Minibinder variants against orotate phosphoribosyltransferase

The binder covers a surface of orotate phosphoribosyltransferase from Eubacteriales formed mostly by the end of the target chain, where a short helix leads into strands and loops, together with a neighbouring strand and loop from early in the sequence. This surface offers nonpolar side chains, exposed backbone groups and several charged residues. The binder is a 66-residue minibinder that meets it with two helices. All structures and outcomes described here are model predictions, and none comes from an experiment.

Target sequence: MKEEMLTIPLERNPSISVNMIPGHYATSHLHRTHYLAVNHLKTSALLAREVARELASPYLSMFPVDTIVCMEETEVIGAYLAAELLKPGLSAKNVGRDIKVVTPILNINKKLTFQTDTLKQINNRNIILLLSSVTGGSTLRAALEALSYYRGKLQGISALFTAYPDRQEQKINSLFTSENLPGYKLYTPAQCPLCKAGQKIDAIIIRDGYMEANY

Starting binder: NEERRNLYNYLKQLIPMLPHLIKKLYNGQKKGDMSKEEIEQLIEQIAEVADRIIDVLEEIEEMDKN

Folding the sequences together gives this model.
């Protein structure tokens, strides 16, 4: 798994990059030909700020933004994104406003919800939804259902990575897509050629990490 | 068919993970060298693998109905 790692830079800002690790990876719904490592973009202040500057572009001429809902530990990027959208020279529509950064929580049944004191930042508010990766779309759909339930006004969806953006039901503003990642493929387990070949699973993907299949 | 065979190949890799993880939990608790967080993480991994096995079995069953 740790061999043959490929680093893929963002063309318009090569200081931003992602790492691809070839293998046989299983998520809850899909098998992947690569693990995509993006944690460094979420944990480095310098990189998260650069990421946020790149993510801000589609929102600079939009209606006011009230709240950024951060999924998958993107809060640092979300804070810098809020700061970028509040710069006076970038959007006159945000003058004199604030942008809240919130995260959903999982209840005991693993359903997305919000703490009571943050519901006021969702209800009838203009929301950007920020994710780390969109692949099969299950996390995105859960977030959209929660926002709809709490009557949030979705204004845009941004992600670090989106697989097959043309196949997504929603427009997603992404830094990287599968078109930027050579050889990156997703399969259902039933149609996975790695399973067909009997290739050993290298890891099971759980939340934002993985469990190596060493046995 | 090929899809059914692929699902069985996947299942063959998932099932052995459970006894491995359970044994790891048992040995770790017996030795007392695991933190509370490590124990909770192993329990979560066991539950996740079990859920995926169930999902694969349900998919095979659905395939057999058609």
């Amino acid at each position: 798994m740790k061999e043959e790692m490929l680093t893929i830079p963002l063309e318009r800002n090569p200081s931003i990059s992602v790492n691809m690790i070839p293998g046989h990876y299983a998520t809850s719904h899909l098998h992947r030909t690569h693990y995509l490592a993006v944690n460094h973009l979420k944990t480095s202040a310098l990189l998260a700020r650069e990421v946020a500057r790149e993510l801000a572009s589609p929102y600079l001429s939009m209606f006011p933004v009230d709240t950024i809902v951060c999924m998958e530990e993107t809060e640092v990027i979300g804070a810098y994104l809020a700061a970028e959208l509040l710069k006076p020279g970038l959007s006159a529509k945000n003058v004199g406003r604030d942008i809240k950064v919130v995260t959903p929580i999982l209840n005991i049944n693993k359903k997305l919800t919000f703490q009571t004191d943050t519901l006021k930042q969702i209800n009838n508010r203009n929301i950007i939804l920020l994710l780390s990766s969109v692949t099969g779309g299950s996390t995105l759909r859960a977030a959209l259902e929660a926002l709809s339930y709490y009557r949030g006004k979705l204004q845009g969806i941004s992600a670090l990575f989106t697989a097959y953006p043309d196949r997504q039901e929603q427009k997603i503003n992404s830094l990287f897509t599968s078109e930027n990642l050579p050889g990156y493929k997703l399969y259902t387990p039933a149609q996975c050629p790695l399973c067909k070949a009997g290739q050993k699973i290298d890891a099971i993907i759980i939340r934002d990490g993985y469990m190596e299949a060493n046995y | 068919n090929e899809e059914r065979r692929n699902l069985y190949n996947y299942l063959k890799q998932l099932i052995p993970m459970l006894p491995h993880l359970i044994k790891k939990l048992y040995n770790g608790q017996k030795k007392g060298d695991m933190s509370k967080e490590e124990i909770e993480q192993l329990i979560e991994q066991i539950a996740e693998v079990a859920d995926r096995i169930i999902d694969v079995l349900e998919e095979i069953e659905e395939m057999d109905k058609n």

In the starting design, helix 1 of the binder places N6 and L7 against target A190, Y10 and Q13 against target I201, and M17 among target I201, I204 and Y215. On helix 2, E44 forms a salt bridge with target R207, and R52 hydrogen bonds to the backbone of target A26, T27 and I205. Each variant is made from the best design so far, called the incumbent, and compared with it. Mutations always refer to the binder.

If N6Y and H20Y are applied to the binder, predicted binding goes down. Beforehand, N6 hydrogen bonds to the backbone of target A190, while H20 bonds to the backbone of target N214 and rests against Y215. The variant cannot be placed reliably on the target, so its contacts are unknown. The larger tyrosines may be unable to reproduce those bonds, but their effects cannot be separated.

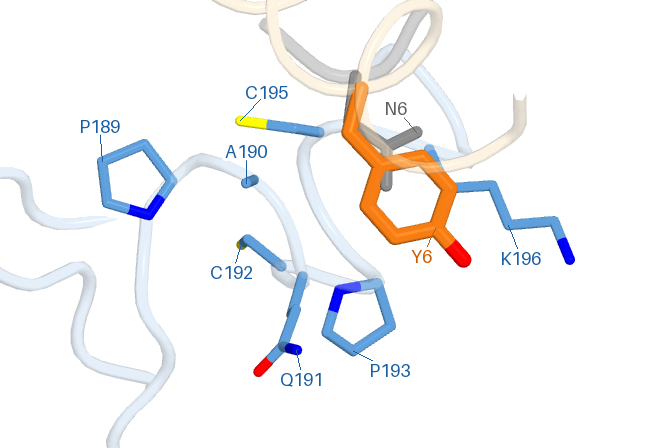
N6Y near target A190 and K196, with the old side chain in gray, the new one in orange and target residues in blue. These views use one predicted model apiece and draw its polar contacts as dashes; the discussion ignores those that don't recur across predictions.

Predicted affinity after N6D and R52M stands below that of the incumbent. Both original side chains hydrogen bond to target backbone, N6 at A190 and R52 at A26, T27 and I205, and no dependable binding arrangement emerges for the variant. Aspartate and methionine lack side-chain donors for backbone carbonyls, which offers a plausible reason for the loss.

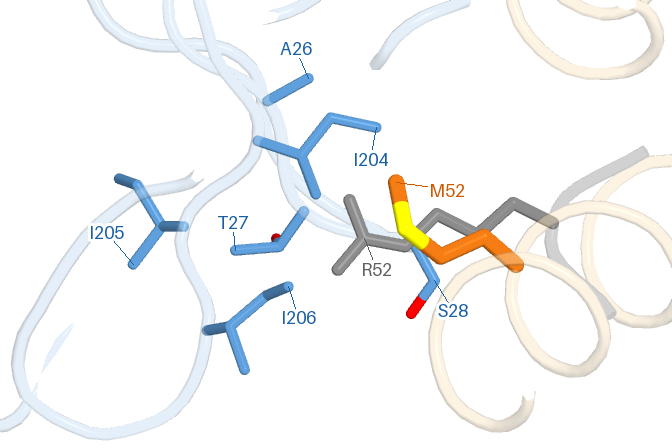
R52M beside target A26, T27 and I205.

Modelled binding after Q13Y and M17K is far worse than that of the incumbent. Q13 originally bonds to the backbone of target Q199 and I201, and M17 lies among target I201, I204 and Y215. Where the new side chains would sit is uncertain. Burying a charged lysine in that nonpolar patch is probably costly, although the bulky tyrosine may contribute.

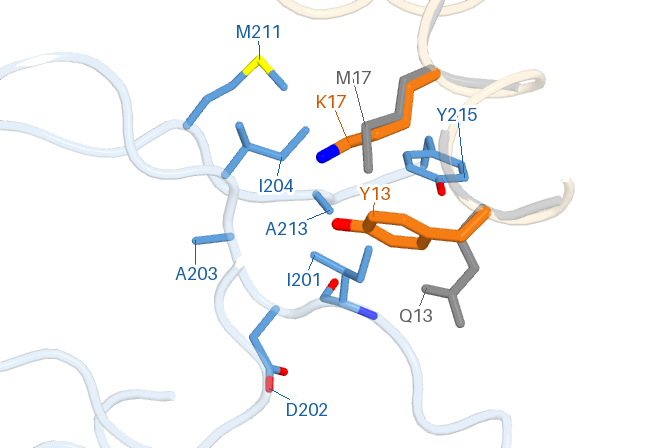
Q13Y and M17K near target I201, I204 and Y215, with the variant laid onto the earlier design's pose.

Introduced into the binder, L7I and M17R give a predicted affinity that is severely compromised. In the incumbent, L7 touches target P189 and A190 and M17 occupies the nonpolar patch, whereas the variant has no trustworthy placement. Arginine again brings a positive charge to position 17, suggesting the same difficulty as with lysine.

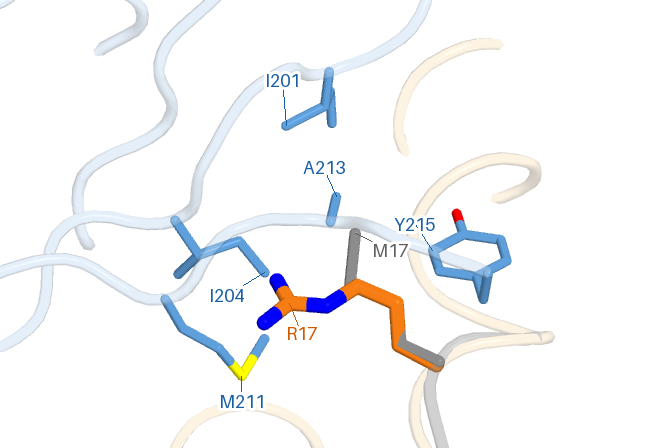
M17R near target I201, I204 and Y215, with the variant superimposed on the earlier design's pose.

With M17E, R52V and E59D, computed binding suffers greatly. The model again settles on no clear complex. Valine cannot make the side-chain hydrogen bonds of R52, while E59 has only a glancing contact with target A190 to lose. Large losses now accompany both signs of charge at position 17, which points to a need for a nonpolar residue there, though each case includes other mutations. The starting design remains the incumbent.

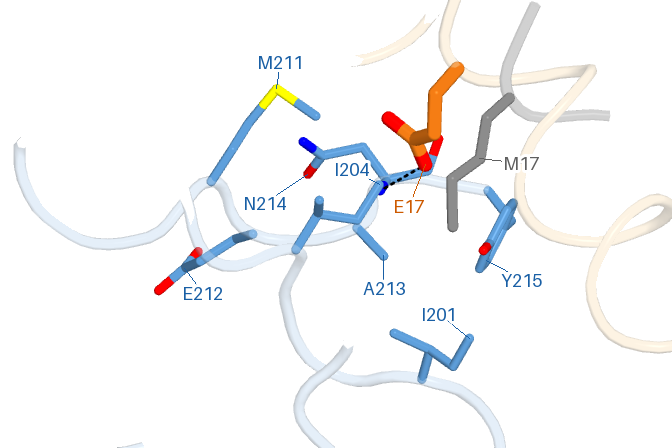
M17E among target I201, I204, A213 and Y215.

If Q13L and M17I are applied, predicted binding goes up. L13 gives up the glutamine's hydrogen bonds but stays against target I201. I17 keeps the methionine's contacts with target I204 and Y215 and exchanges I201 for A213. The binder also shifts, bringing N6 onto target P189 and Y10 onto target T27, while E2 loses its salt bridge to target K196. Two branched nonpolar side chains appear to suit this patch better than the original pair, and both are carried forward in the new incumbent.

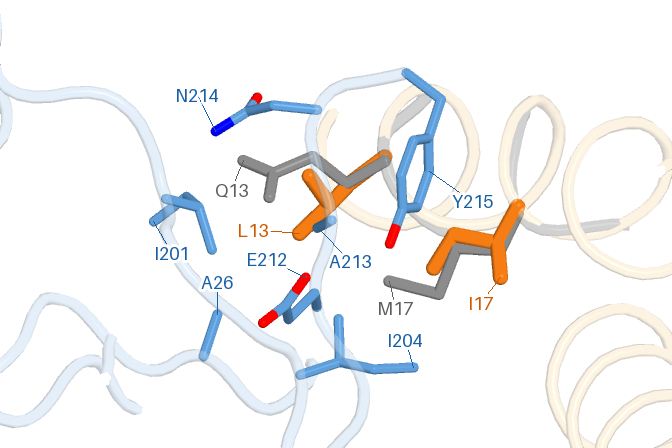
Q13L and M17I near target I201, I204, A213 and Y215, with the old binder laid onto the new pose.

Expected affinity after E2T, L7N and R52Q stands about level with that of the incumbent, which is retained. Position 2 loosens its contact with target A190, and position 7 only grazes target S28 with either residue. R52, which in the shifted complex leans on target I206, gives way to a glutamine that hydrogen bonds to the backbone of target I205. That bond may compensate for the lost packing.

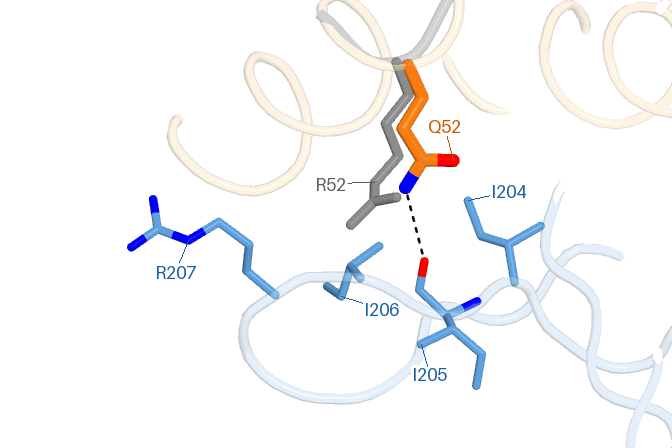
R52Q beside target I205 and I206.

Predicted binding after N6P and R52F is worse than that of the incumbent. Position 6 moves from target P189 to A190, and position 52 leaves target I206 for T27, S28 and I204. The binder shifts, and its Y10 trades packing against target T27 and S28 for a hydrogen bond to the T27 backbone. The phenylalanine may displace Y10, and proline may also distort helix 1 because it lacks a backbone amide hydrogen.

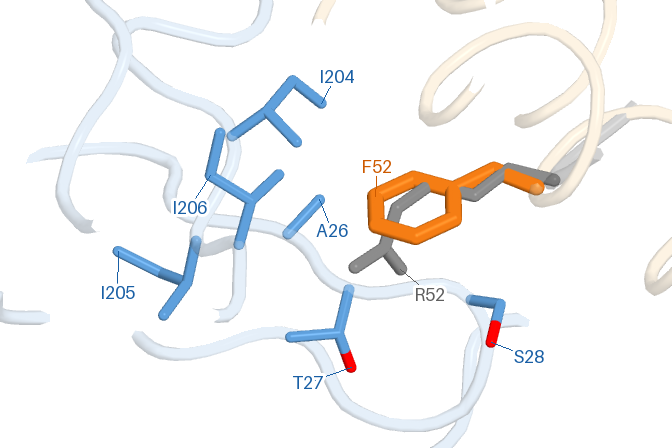
R52F near target T27, S28 and I204, with the old binder superimposed on the new pose.

Introduced together, L13A, R52H and D55T give a modelled affinity that is compromised. A13 still reaches target I201 and adds Y215, but binder I17 and H20 both lose their contact with that tyrosine. H52 only brushes target I206, where arginine packs, and T55 loses the aspartate's faint contact with target K110. Thinner packing along both helices is a possible cause, despite a new salt bridge from binder E48 to target R207.

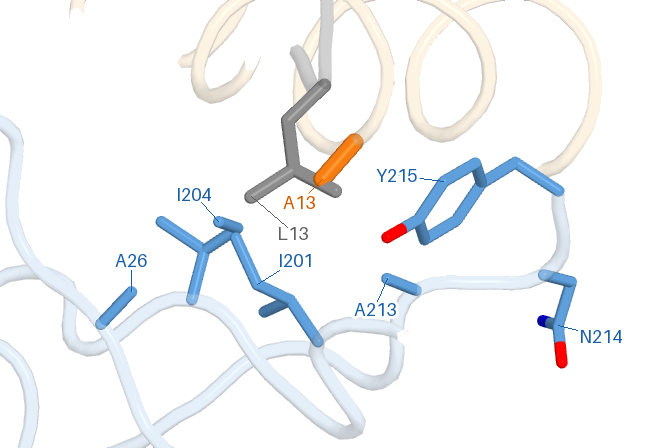
L13A near target I201, I204 and Y215.

As for H20M and E48Y, predicted binding suffers. Y48 repeats the glutamate's contacts, lying against target I206 and bonding to the backbone of R207. M20 only skims target E212 and Y215, whereas histidine packs against Y215. Binder I17 also loses target Y215, and binder R52 loses target I206, so the variant seems to give up packing for little in return.

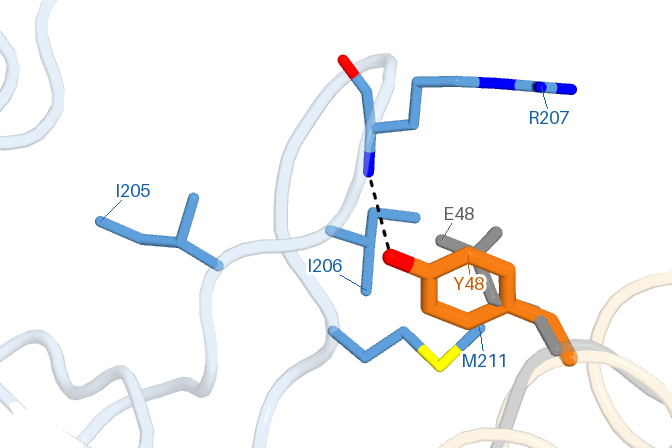
E48Y beside target I206, R207 and M211.

If P16A and E48I are applied, binding is predicted to go up. A16 settles against target Y215, which the proline hardly reaches, and I48 leaves target I206 and R207 for the nonpolar M211. Binder L13 gains target Y215 and binder R52 regains its bond to the target I205 backbone, although binder L14 and I17 lose target I204. A more regular helix without proline, or the new hydrophobic contact at position 48, could explain the gain. This variant becomes the incumbent.

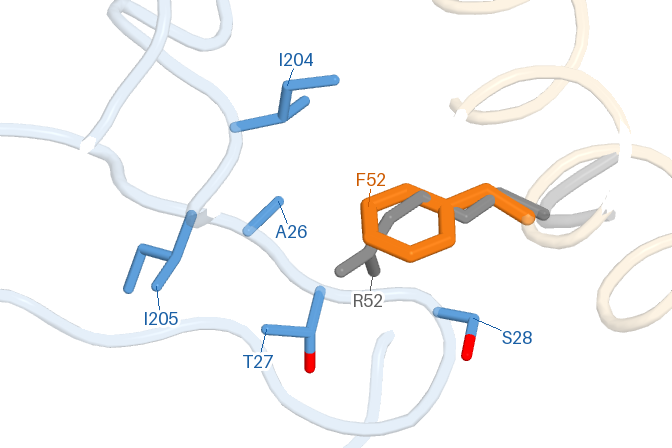
E48I near target I206, R207 and M211.

Computed affinity after L21N and D33T stands below that of the incumbent. Neither position 21 on helix 1 nor position 33 in the binder's loop holds a consistent contact with the target, before or after mutation. The contacts do not explain this result.

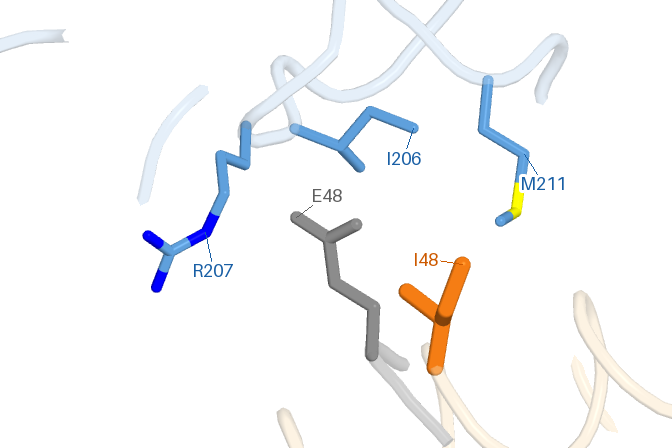
L21N, with no target residue close enough to be drawn.

Predicted binding after R5I, H20G and L21N is better than that of the incumbent. Position 5 makes no lasting target contact in either form, and G20 gives up most of the histidine's contact with target N214 and Y215. N21, unlike the leucine it replaces, is closely engaged: it lies against target M211 and N214 and hydrogen bonds to N214 and to the backbone of E212 and A213. Binder I17 recovers target I204 and binder E44 pairs with target R207, while binder A16 and I48 lose their packing.

The same asparagine makes none of these bonds when its neighbour is H20. A reasonable inference is that glycine makes room for the end of the target chain to approach N21, though no variant isolates that effect. All three mutations pass into the new incumbent.

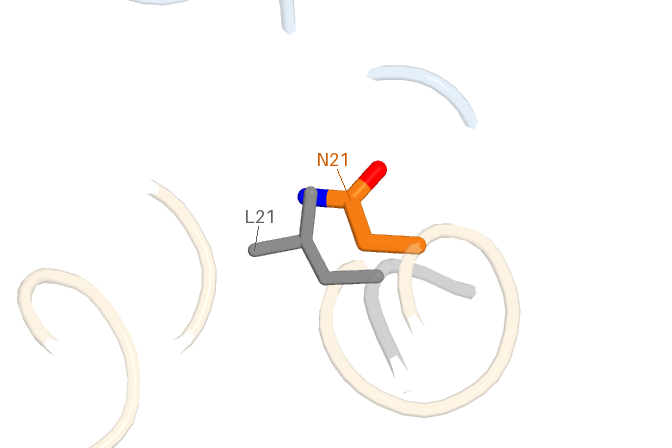

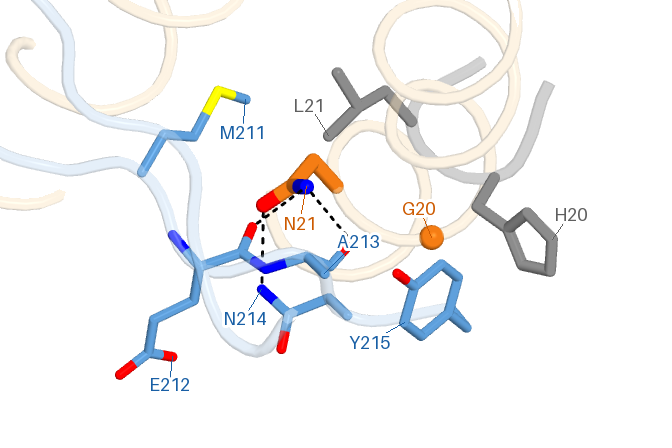

L21N and H20G beside target M211, E212, A213 and N214.

Introduced into the binder, L13R and N21L give an expected affinity that is badly compromised. In the incumbent, L13 sits among target I201, I204 and Y215, and N21 bonds to target E212, A213 and N214. The variant yields no reliable complex. It probably pays both for a charge in the nonpolar patch and for the loss of the asparagine's amide.

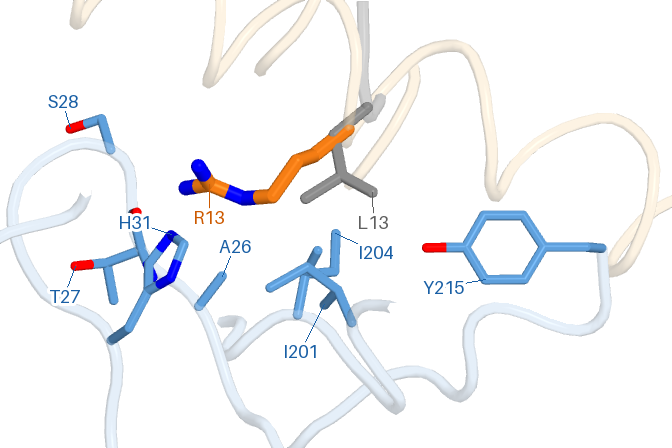
L13R near target I201, I204 and Y215, with the variant laid onto the earlier design's pose.

With G20Y and N21L, modelled binding suffers. Y20 rests on target N214, which glycine only grazes, but L21 keeps none of the asparagine's steady contacts. Binder L13 and I17 both lose target I204, and binder E44 loses its salt bridge. The added ring and a new salt bridge from binder E58 to target K110 apparently do not make up for these losses.

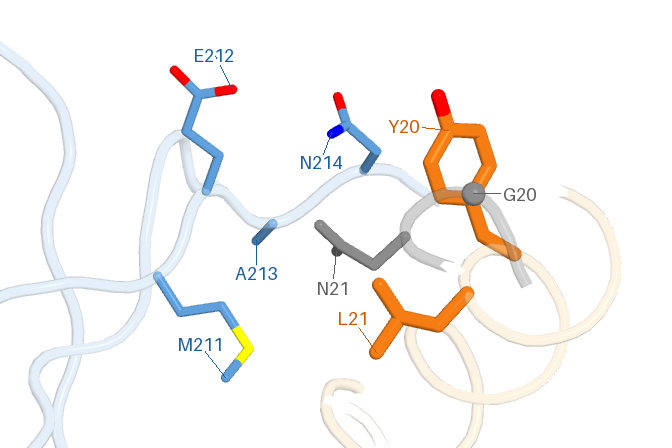
N21L and G20Y near target M211, E212, A213 and N214.

If N21L and R52F are applied, predicted binding goes down sharply. L21 retains contact with target M211 but has no side-chain hydrogen bonds. F52 exchanges the arginine's bond to target I205 and contact with I206 for packing against T27, S28 and I204. The binder shifts, and its Y10 no longer packs against target T27 and S28. Removing a polar anchor from each helix may explain the size of the drop.

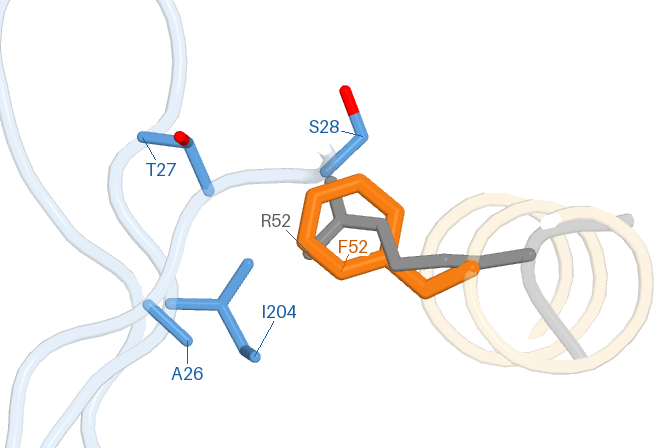
R52F near target A26, T27, S28 and I204, with the old binder laid onto the new pose.

The best design overall carries R5I, Q13L, P16A, M17I, H20G, L21N and E48I. It is predicted to bind far better than the starting design, and its interface is modelled with confidence.

Final binder: NEERINLYNYLKLLIAILPGNIKKLYNGQKKGDMSKEEIEQLIEQIAIVADRIIDVLEEIEEMDKN

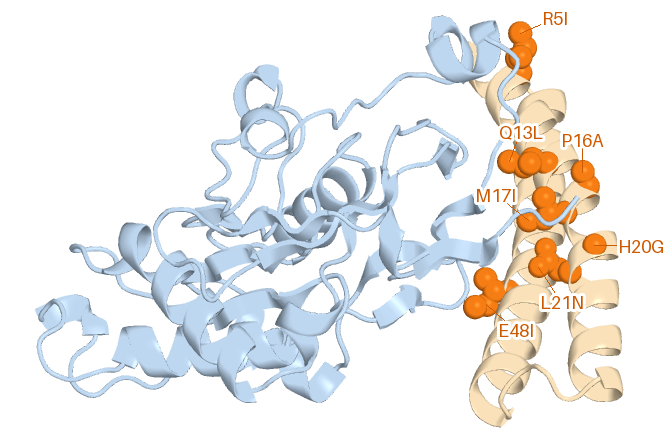
The whole final complex, with the target in pale blue, the binder in pale orange and side chains that differ from the start as orange spheres.

The predictions favor a binder that covers the target's I201, I204, A213 and Y215 with branched nonpolar side chains, here L13 and I17. Beside them, binder Y10 lies on target T27 and S28, and binder N6 on target P189. They also favor hydrogen bonds to exposed target backbone, made by N21 (with glycine beside it) to target E212 and A213, by Q45 to target Y210, and by R52 to target I205, a role glutamine may also fill. Salt bridges from binder K24, E44 and D55 to target E212, R207 and K110, respectively, complete the interface. Binder A16 and I48 are favored as a pair, although their direct packing does not persist.

The predictions argue most strongly against charge at binder positions 13 and 17. They also disfavor phenylalanine at 52, a return to leucine at 21 once the asparagine is engaged, and the replacements tried at 6. Because every variant combines mutations, these preferences are inferences, firmest where the same pattern recurs.